How does a binder grip a surface where oily side chains lie among charged ones? That is the problem posed by this M23 family peptidase from Brumimicrobium, whose strands present leucines and valines alongside lysines and glutamates that are costly to take out of water.

The target: MRIITFLSFYLIIFTGFAQQDSLIEVNIEDSVLTTEFEEKKGRLIVPAKSYISLDVCCVEQYNQKLKENSFSTRNPKEEILKVTCKENTQAISVADGKVALVLKTEGAYTVVIKHGKYGAVYSNLESVSVKEGEDVNEKQDIGVVKTKNLNTVLNYELYFKGNKMKVANWIKID

The starting nanobody, our first working design: QVQLVETGGGLVQPGGSLRLSCTASGFNFSTQWLTWYRQAPGKQRELVAVILYDENKKNYTDSVRGRFTISRDNTKNMVYLQMNSLKPEDTAVYYCNVLFNDSWGQGTQVTVSS

Co-folded model of the target and the binder:
């Protein structure tokens, strides 16, 4: 109890002086968030408070078809995790991070969250509960998944330094 | 290897227009979120605009909303920034990038003289 209170008090007092070293601390924090995110590989939480099903099969089948036909094709949505949910399901942040962007287009929201050098994209939200620049915690609600034509599907993408990642390597899918 | 090349900068008077262009070698833009940033002398680089691989999904920083338009041409592997009603505070080096990439091109200088 006393140690936890002391650490909280130390952080509050140190904030004023640490502003002069904020560039160094930001670089350290970015590295820590990156390392913490990397430790979640293979066990990252699903980005919804609850779900019915997950689908990421298109990425691997797509690669096999490319090899068989020797054609280059573009299908970025097949690298997207699709999380089928019940109506009014909350999308949640999969890790500690910072909201980089909140977009609204065609009646749906997209939220971008950075986790150090990693980035996550949450699409097809009907409402959001976060704002640009906000720090978020793992499992924090970020918005309500949009329902269209009796389908409630959250779309999720993961990036590292501009490269789209295979979500199946990060989230345990059975 | 991603190499980003920005063009179209120049000197314009307040109220003028410029159209910036960007291409890349080393990857196909059509599968990426594309961005424009700017950096004024002595300031941090700041996001200006973003466009998703669905070209109808775009956003802007507040200071340029309604004046700048981001667009993409996937057949030419290009991203554009149409800048209208330019102001002296828009003076900066402008950079394109893909979302979350931390490597940068040389940028293109935009100067709005009063």
């Amino acid at each position: 109890m006393r140690i936890i209170t002391f650490l909280s008090f130390y952080l509050i007092i140190f904030t004023g002086f640490a502003q002069q070293d904020s560039l160094i601390e930001v670089n350290i924090e970015d590295s820590v968030l990156t390392t913490e995110f990397e430790e979640k590989k293979g066990r990252l939480i699903v980005p919804a408070k609850s779900y019915i099903s997950l689908d990421v099969c298109c990425v691997e089948q797509y690669n096999q078809k490319l090899k068989e036909n020797s054609f280059s094709t573009r299908n970025p949505k097949e690298e997207i995790l699709k999380v089928t949910c019940k109506e009014n399901t909350q999308a949640i942040s999969v890790a500690d991070g910072k909201v980089a962007l909140v977009l609204k287009t065609e009646g749906a929201y997209t939220v971008v969250i950075k986790h150090g050098k990693y980035g996550a994209v949450y699409s097809n939200l009907e409402s959001v509960s976060v704002k640009e620049g906000e720090d978020v915690n793992e499992k924090q609600d970020i918005g309500v998944v949009k329902t269209k034509n009796l389908n409630t599907v959250l779309n999720y993408e993961l990036y590292f330094k501009g490269n789209k990642m295979k979500v199946a390597n990060w989230i345990k899918i059975d | 290897q991603v190499q980003l090349v920005e063009t179209g900068g120049g000197l314009v008077q307040p109220g003028g227009s410029l159209r910036l262009s960007c291409t890349a070698s080393g990857f196909n833009f059509s599968t990426q979120w594309l961005t424009w940033y700017r950096q004024a002398p002595g300031k941090q680089r700041e996001l200006v605009a973003v466009i998703l691989y669905d070209e109808n999904k775009k956003n802007y920083t507040d200071s340029v909303r309604g004046r700048f338009t981001i667009s993409r041409d996937n057949t030419k592997n290009m991203v554009y920034l149409q800048m209208n009603s330019l102001k002296p505070e828009d003076t900066a080096v402008y950079y394109c990038n893909v979302l979350f990439n931390d490597s940068w091109g040389q940028g293109t200088q935009v100067t709005v003289s009063s």

Nothing here is measured; all structures and outcomes are computed predictions. Residues are numbered sequentially along each chain, not by an antibody scheme.

Do p.Asn59Gln and p.Leu99Phe make a better or a worse binder? The nanobody's Asn59, in CDR2, rests on target Leu103, and its Leu99, in CDR3, on target Val112. Neither: predicted binding stays comparable. The pose shifts, Gln59 hydrogen-bonds to the backbone of target Lys104, and Phe99 adds target Leu101, but the extra contacts bring no clear gain.

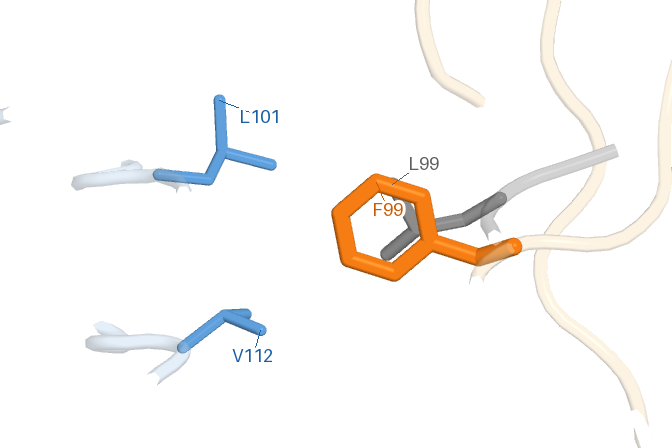
The p.Leu99Phe swap, with the old side chain in gray, the new one in orange, and target Leu101 and Val112 in blue. Dashes in these pictures mark polar contacts in a single prediction; the text counts only contacts that most of the models share.

Can we order p.Thr31Val, p.Lys58Asn and p.Asn101Ser without losing binding? Thr31 in CDR1 lies against target Pro76, while the other two only graze the surface. Yes, binding is predicted to hold steady. Val31 meets target Val59 instead, apparently trading one small nonpolar contact for another.

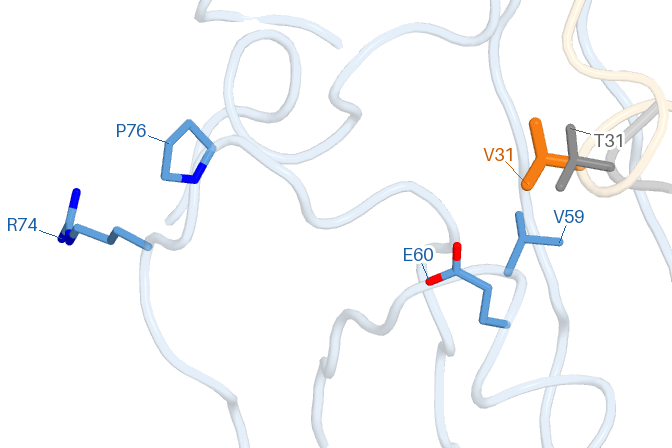
The p.Thr31Val swap near target Val59 and Pro76.

Would p.Asn56Pro and p.Leu99Arg change binding? Binder Asn56 skims target Glu106, and Leu99 sits on target Val112. Yes, predicted binding is far weaker, and no reliable pose emerges. A charge beside valine could be costly, as could a proline constraining CDR2, but this mutant cannot separate the two.

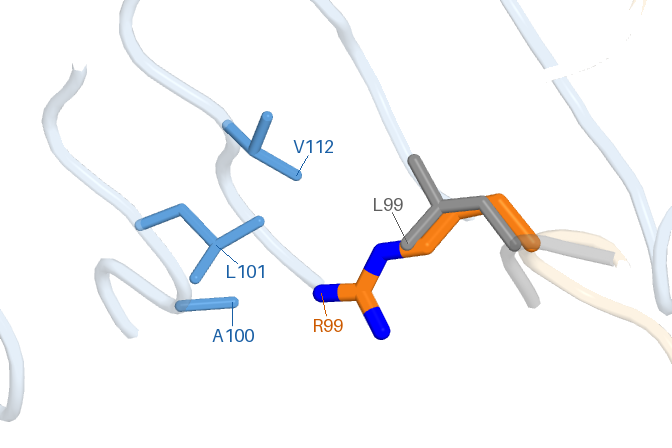
The p.Leu99Arg swap, laid onto the earlier pose, near target Leu101 and Val112.

Is the binder better or worse with p.Asn59Gln and p.Asn101Ser? The first asparagine contacts target Leu103; the second brushes target Lys161 and Gly162. Worse, the prediction says. Gln59 again finds the backbone of target Lys104, and both swaps appeared in harmless combinations, so the contacts don't explain the drop.

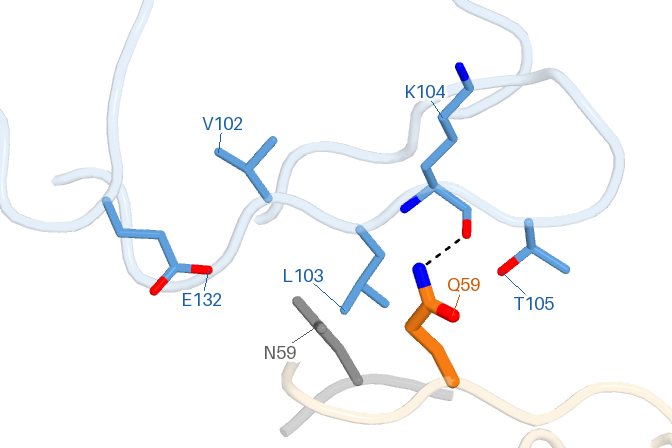
The p.Asn59Gln swap beside target Leu103 and Lys104.

Can we safely make p.Trp33Ile and p.Tyr53Ser? Trp33 in CDR1 covers target Leu103, Thr110, Val112 and Val121. Tyr53 in CDR2 leans on target Pro76, Lys77 and Glu157, hydrogen-bonding to the last. Yes, modelled binding holds. In a shifted pose, Ile33 meets target Tyr159, while Ser53 hardly reaches the target. Losing both rings at no net cost hints that one swap may offset the other.

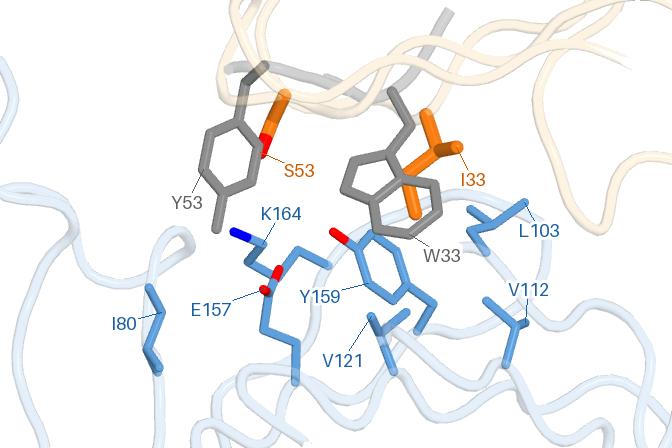
The p.Trp33Ile and p.Tyr53Ser swaps with target Val121, Glu157 and Tyr159.

Would p.Tyr53Ser with p.Leu52Phe bind any differently from the working design? Binder Leu52 touches target Leu103, next to the tyrosine that holds target Glu157. Yes, it is predicted to bind more weakly. The pose moves and neither new residue keeps a stable contact, so perhaps nothing compensates for the tyrosine here.

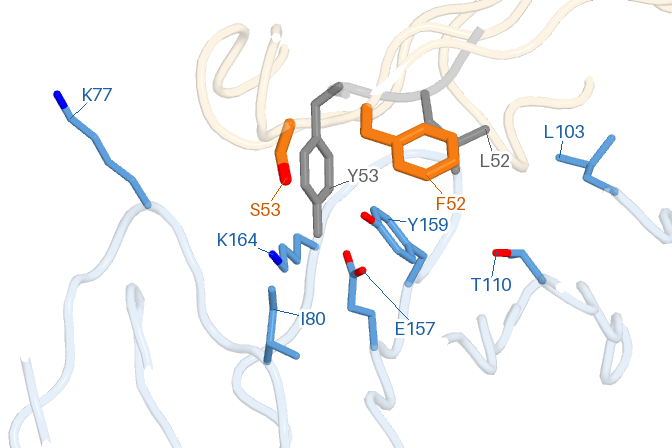
The p.Tyr53Ser and p.Leu52Phe swaps with target Leu103 and Glu157.

Do p.Val98Lys, p.Leu99Met and p.Asp102Glu help or hurt? In CDR3, Val98 grazes target Gly162, Leu99 contacts target Val112, and Asp102 forms a salt bridge with target Lys117. Neither: computed binding is similar. Lys98 hydrogen-bonds to target Gly162 and Asn163, Met99 moves to target Leu101, and the bridge survives. The shifted pose loses Tyr53's packing against target Glu157, possibly cancelling the gains.

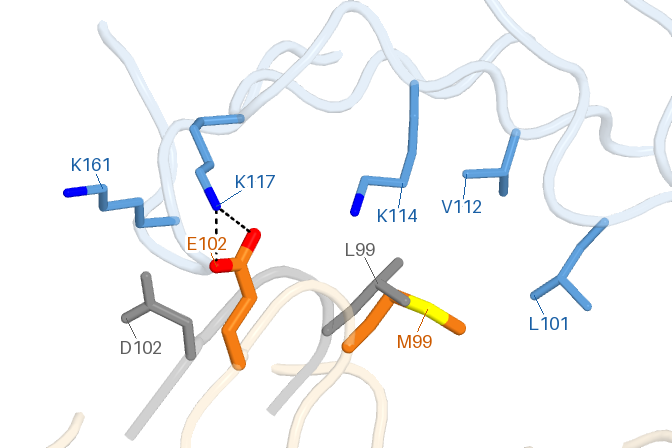
The p.Asp102Glu and p.Leu99Met swaps with target Leu101, Val112 and Lys117.

Can we order p.Val98Ile and p.Phe100Trp without worry? Binder Val98 is peripheral, but Phe100 nestles among target Val112, Lys114, Gly119 and Tyr159, with a backbone hydrogen bond to target Gly162. No, binding is expected to drop. The pose shifts, Ile98 has no lasting contact, and Trp100 loses the backbone bond and target Lys114. The larger ring may fit poorly.

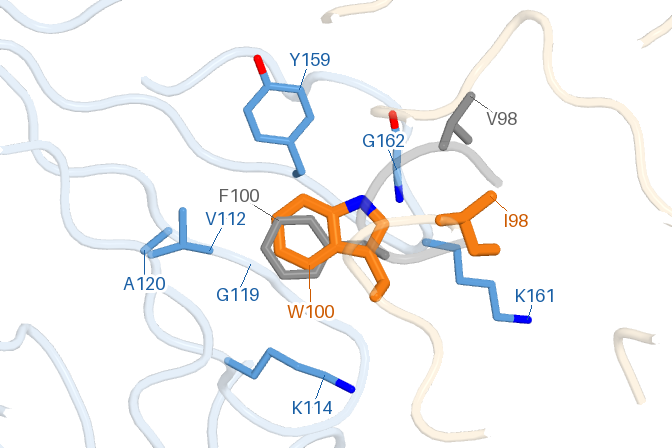
The p.Phe100Trp and p.Val98Ile swaps with target Val112, Tyr159 and Gly162.

Would p.Asn59Ile and p.Phe100Arg make a difference? They replace the amide on target Leu103 and the ring beside target Val112 and Tyr159. Yes, modelled binding is much weaker, with no trustworthy pose. Arginine near target Lys114 is a plausible culprit, though the isoleucine may contribute.

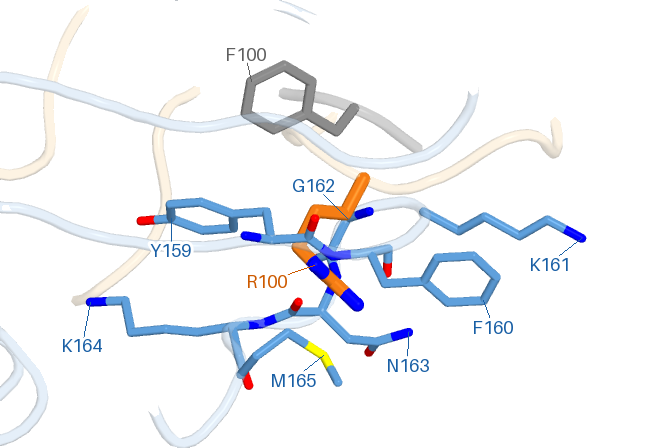
The p.Phe100Arg swap, laid onto the earlier pose, near target Tyr159, Lys161 and Gly162.

Is a mutant with p.Tyr53Gly and p.Phe100Tyr better or worse? The old rings contact target Glu157 and the hollow by target Val112, respectively. Far worse, by prediction. Gly53 holds nothing, and in the shifted pose Tyr100 lies against target Ala100 and hydrogen-bonds to the backbone of target Lys114. Its hydroxyl may not suit the original seat, and glycine may loosen CDR2.

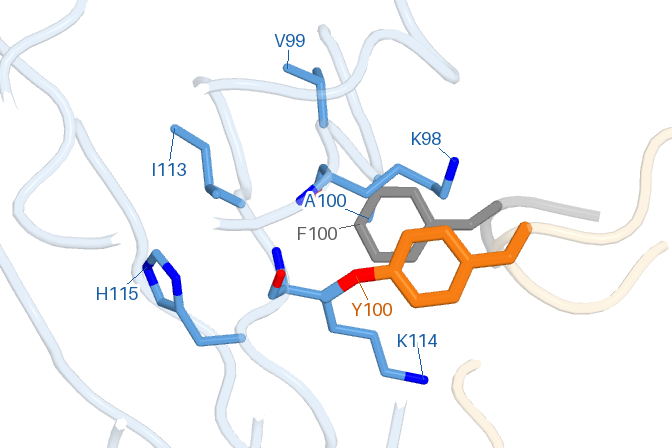
The p.Phe100Tyr swap near target Ala100 and Lys114, with the old binder laid onto the new pose.

Can we replace those same rings through p.Tyr53Leu and p.Phe100His and keep binding? No, predicted binding falls sharply. Leu53 makes no steady contact, and His100 retains only target Val112 and Gly119. Leucine cannot supply tyrosine's hydrogen bond, and the smaller, more polar histidine probably fills the hollow less well.

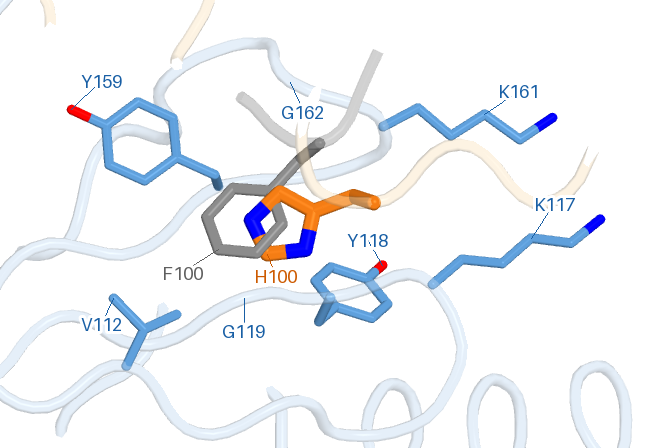
The p.Phe100His swap with target Val112, Gly119 and Tyr159.

Would p.Trp33Ile with p.Asn59His bind differently from the working design, still the starting sequence? Binder Trp33 spans the strands, sharing target Leu103 with binder Asn59. Yes, it is predicted to bind far more strongly, and it becomes the working design. The pose shifts, Ile33 settles on target Val121, and His59 keeps target Leu103 while hydrogen-bonding to the backbone of target Lys104. Glutamine made that bond without benefit, and Ile33 appeared in a neutral mutant, so the gain may depend on how this pair reseats the binder.

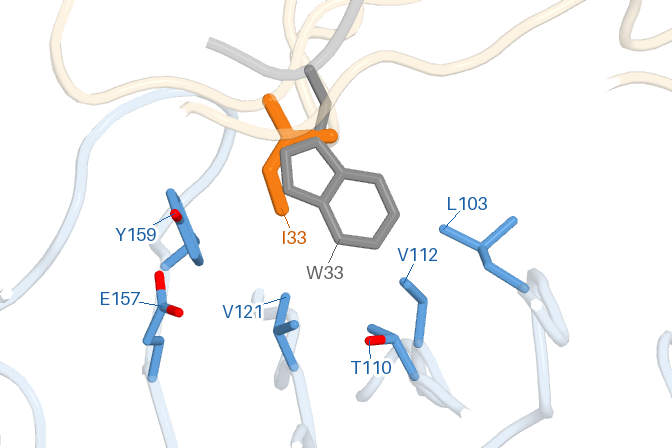
The p.Trp33Ile swap with target Leu103, Val112 and Val121.

Does adding p.Leu52Phe and p.Asn101Arg make a better or a worse binder? Binder Leu52 now only skims target Leu103, Thr105 and Thr110, and Asn101 brushes target Lys161 and Gly162. Better, in the prediction, and both swaps carry forward. Phe52 presses against the residues that leucine skimmed, and binder Tyr53 gains target Val59 and Ile80. Arg101 stays marginal, making the ring the likelier contributor. Its earlier poor showing came with Trp33 present and Tyr53 missing, so context probably matters.

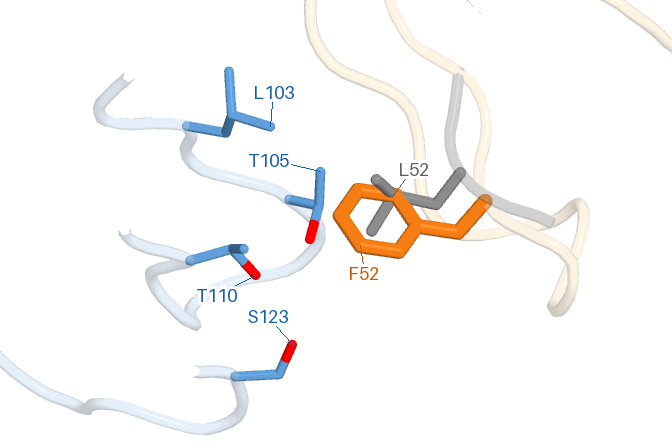
The p.Leu52Phe swap with target Leu103, Thr105 and Thr110.

Can we order p.Tyr53Trp and p.Phe100Asp without risking binding? Binder Tyr53 now contacts target Val59, Ile80 and Glu157, and Phe100's seat includes target Ala120 and Val121. No, a large loss is predicted. The binder docks differently, with Trp53 against target Gly119, Tyr159 and Gly162, and Asp100 paired with target Lys114. A salt bridge seems a poor substitute for the original aromatic packing.

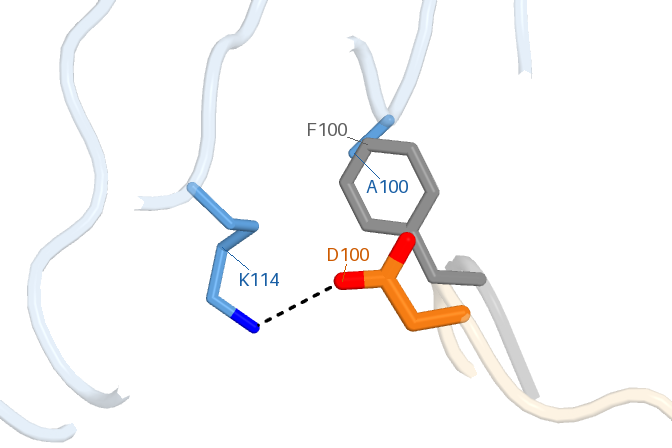
The p.Phe100Asp swap near target Ala100 and Lys114, with the old binder laid onto the new pose.

Would p.Tyr53Ser and p.Lys57Ile alter binding? Binder Tyr53 hydrogen-bonds to target Glu157, while Lys57 grazes target Thr105 and Glu106. Yes, computed binding weakens. Ile57 rests on target Thr105, but Ser53 loses contact and binder Ile33 moves off target Val121. Even with Ile33 present, this design seems to benefit from the tyrosine's reach.

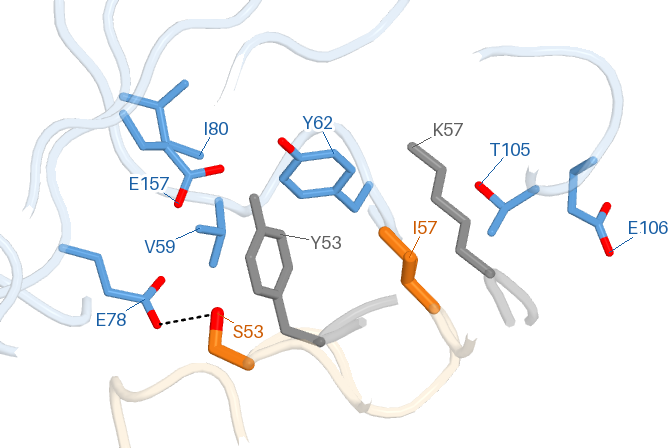
The p.Tyr53Ser and p.Lys57Ile swaps with target Ile80, Thr105 and Glu157.

Do p.Asn56Arg, p.Lys58Thr and p.Asp102Glu improve the binder or worsen it? Its Asn56 hardly meets target Glu106, Lys58 skims target Lys104 and Thr105, and Asp102 now lacks a steady partner. Predicted binding improves, and the swaps are kept. Arg56 and Thr58 remain peripheral, while Glu102 forms a salt bridge with target Lys114. Glutamate's extra length may be the reason, though it is never tested alone.

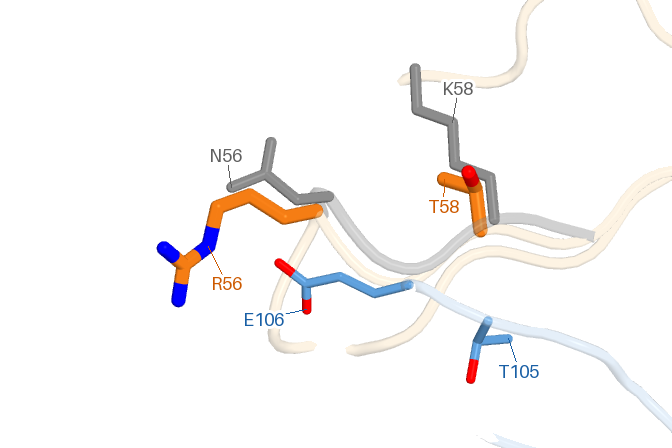
The p.Lys58Thr and p.Asn56Arg swaps beside target Thr105 and Glu106.

That mutant is the best overall, predicted to bind far better than the start: QVQLVETGGGLVQPGGSLRLSCTASGFNFSTQILTWYRQAPGKQRELVAVIFYDERKTHYTDSVRGRFTISRDNTKNMVYLQMNSLKPEDTAVYYCNVLFRESWGQGTQVTVSS

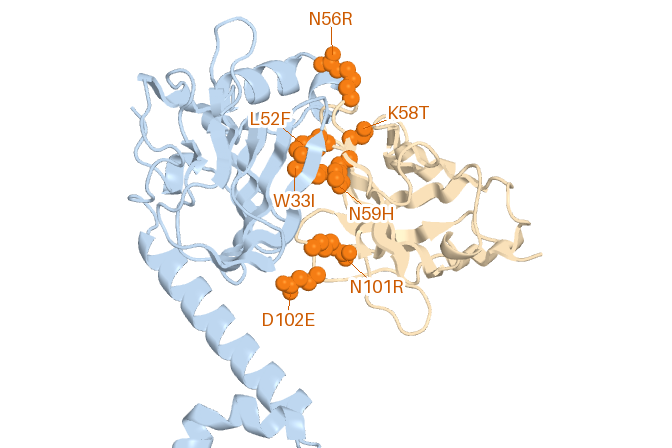
The final complex, with the target in pale blue, the binder in pale orange, and side chains that differ from the start as orange spheres.

What does this target want? The predictions favor phenylalanine at binder position 100, seated among target Val112, Val121 and Tyr159, and tyrosine at 53, hydrogen-bonded to target Glu157. Across the strands they favor a compact isoleucine at binder position 33 paired with histidine at 59 and, in that setting, phenylalanine at 52 over target Leu103. At the rim, they favor a combination in which binder Glu102 reaches target Lys114.

They argue against replacing binder Phe100: every mutant with a larger, more polar or charged residue there fares worse, although each carries another swap. Losing binder Tyr53 usually accompanies a decline too, and position 99 looks safest kept nonpolar. An added hydrogen bond is no guarantee of progress, since its predicted value seems to depend on how the rest of the binder sits.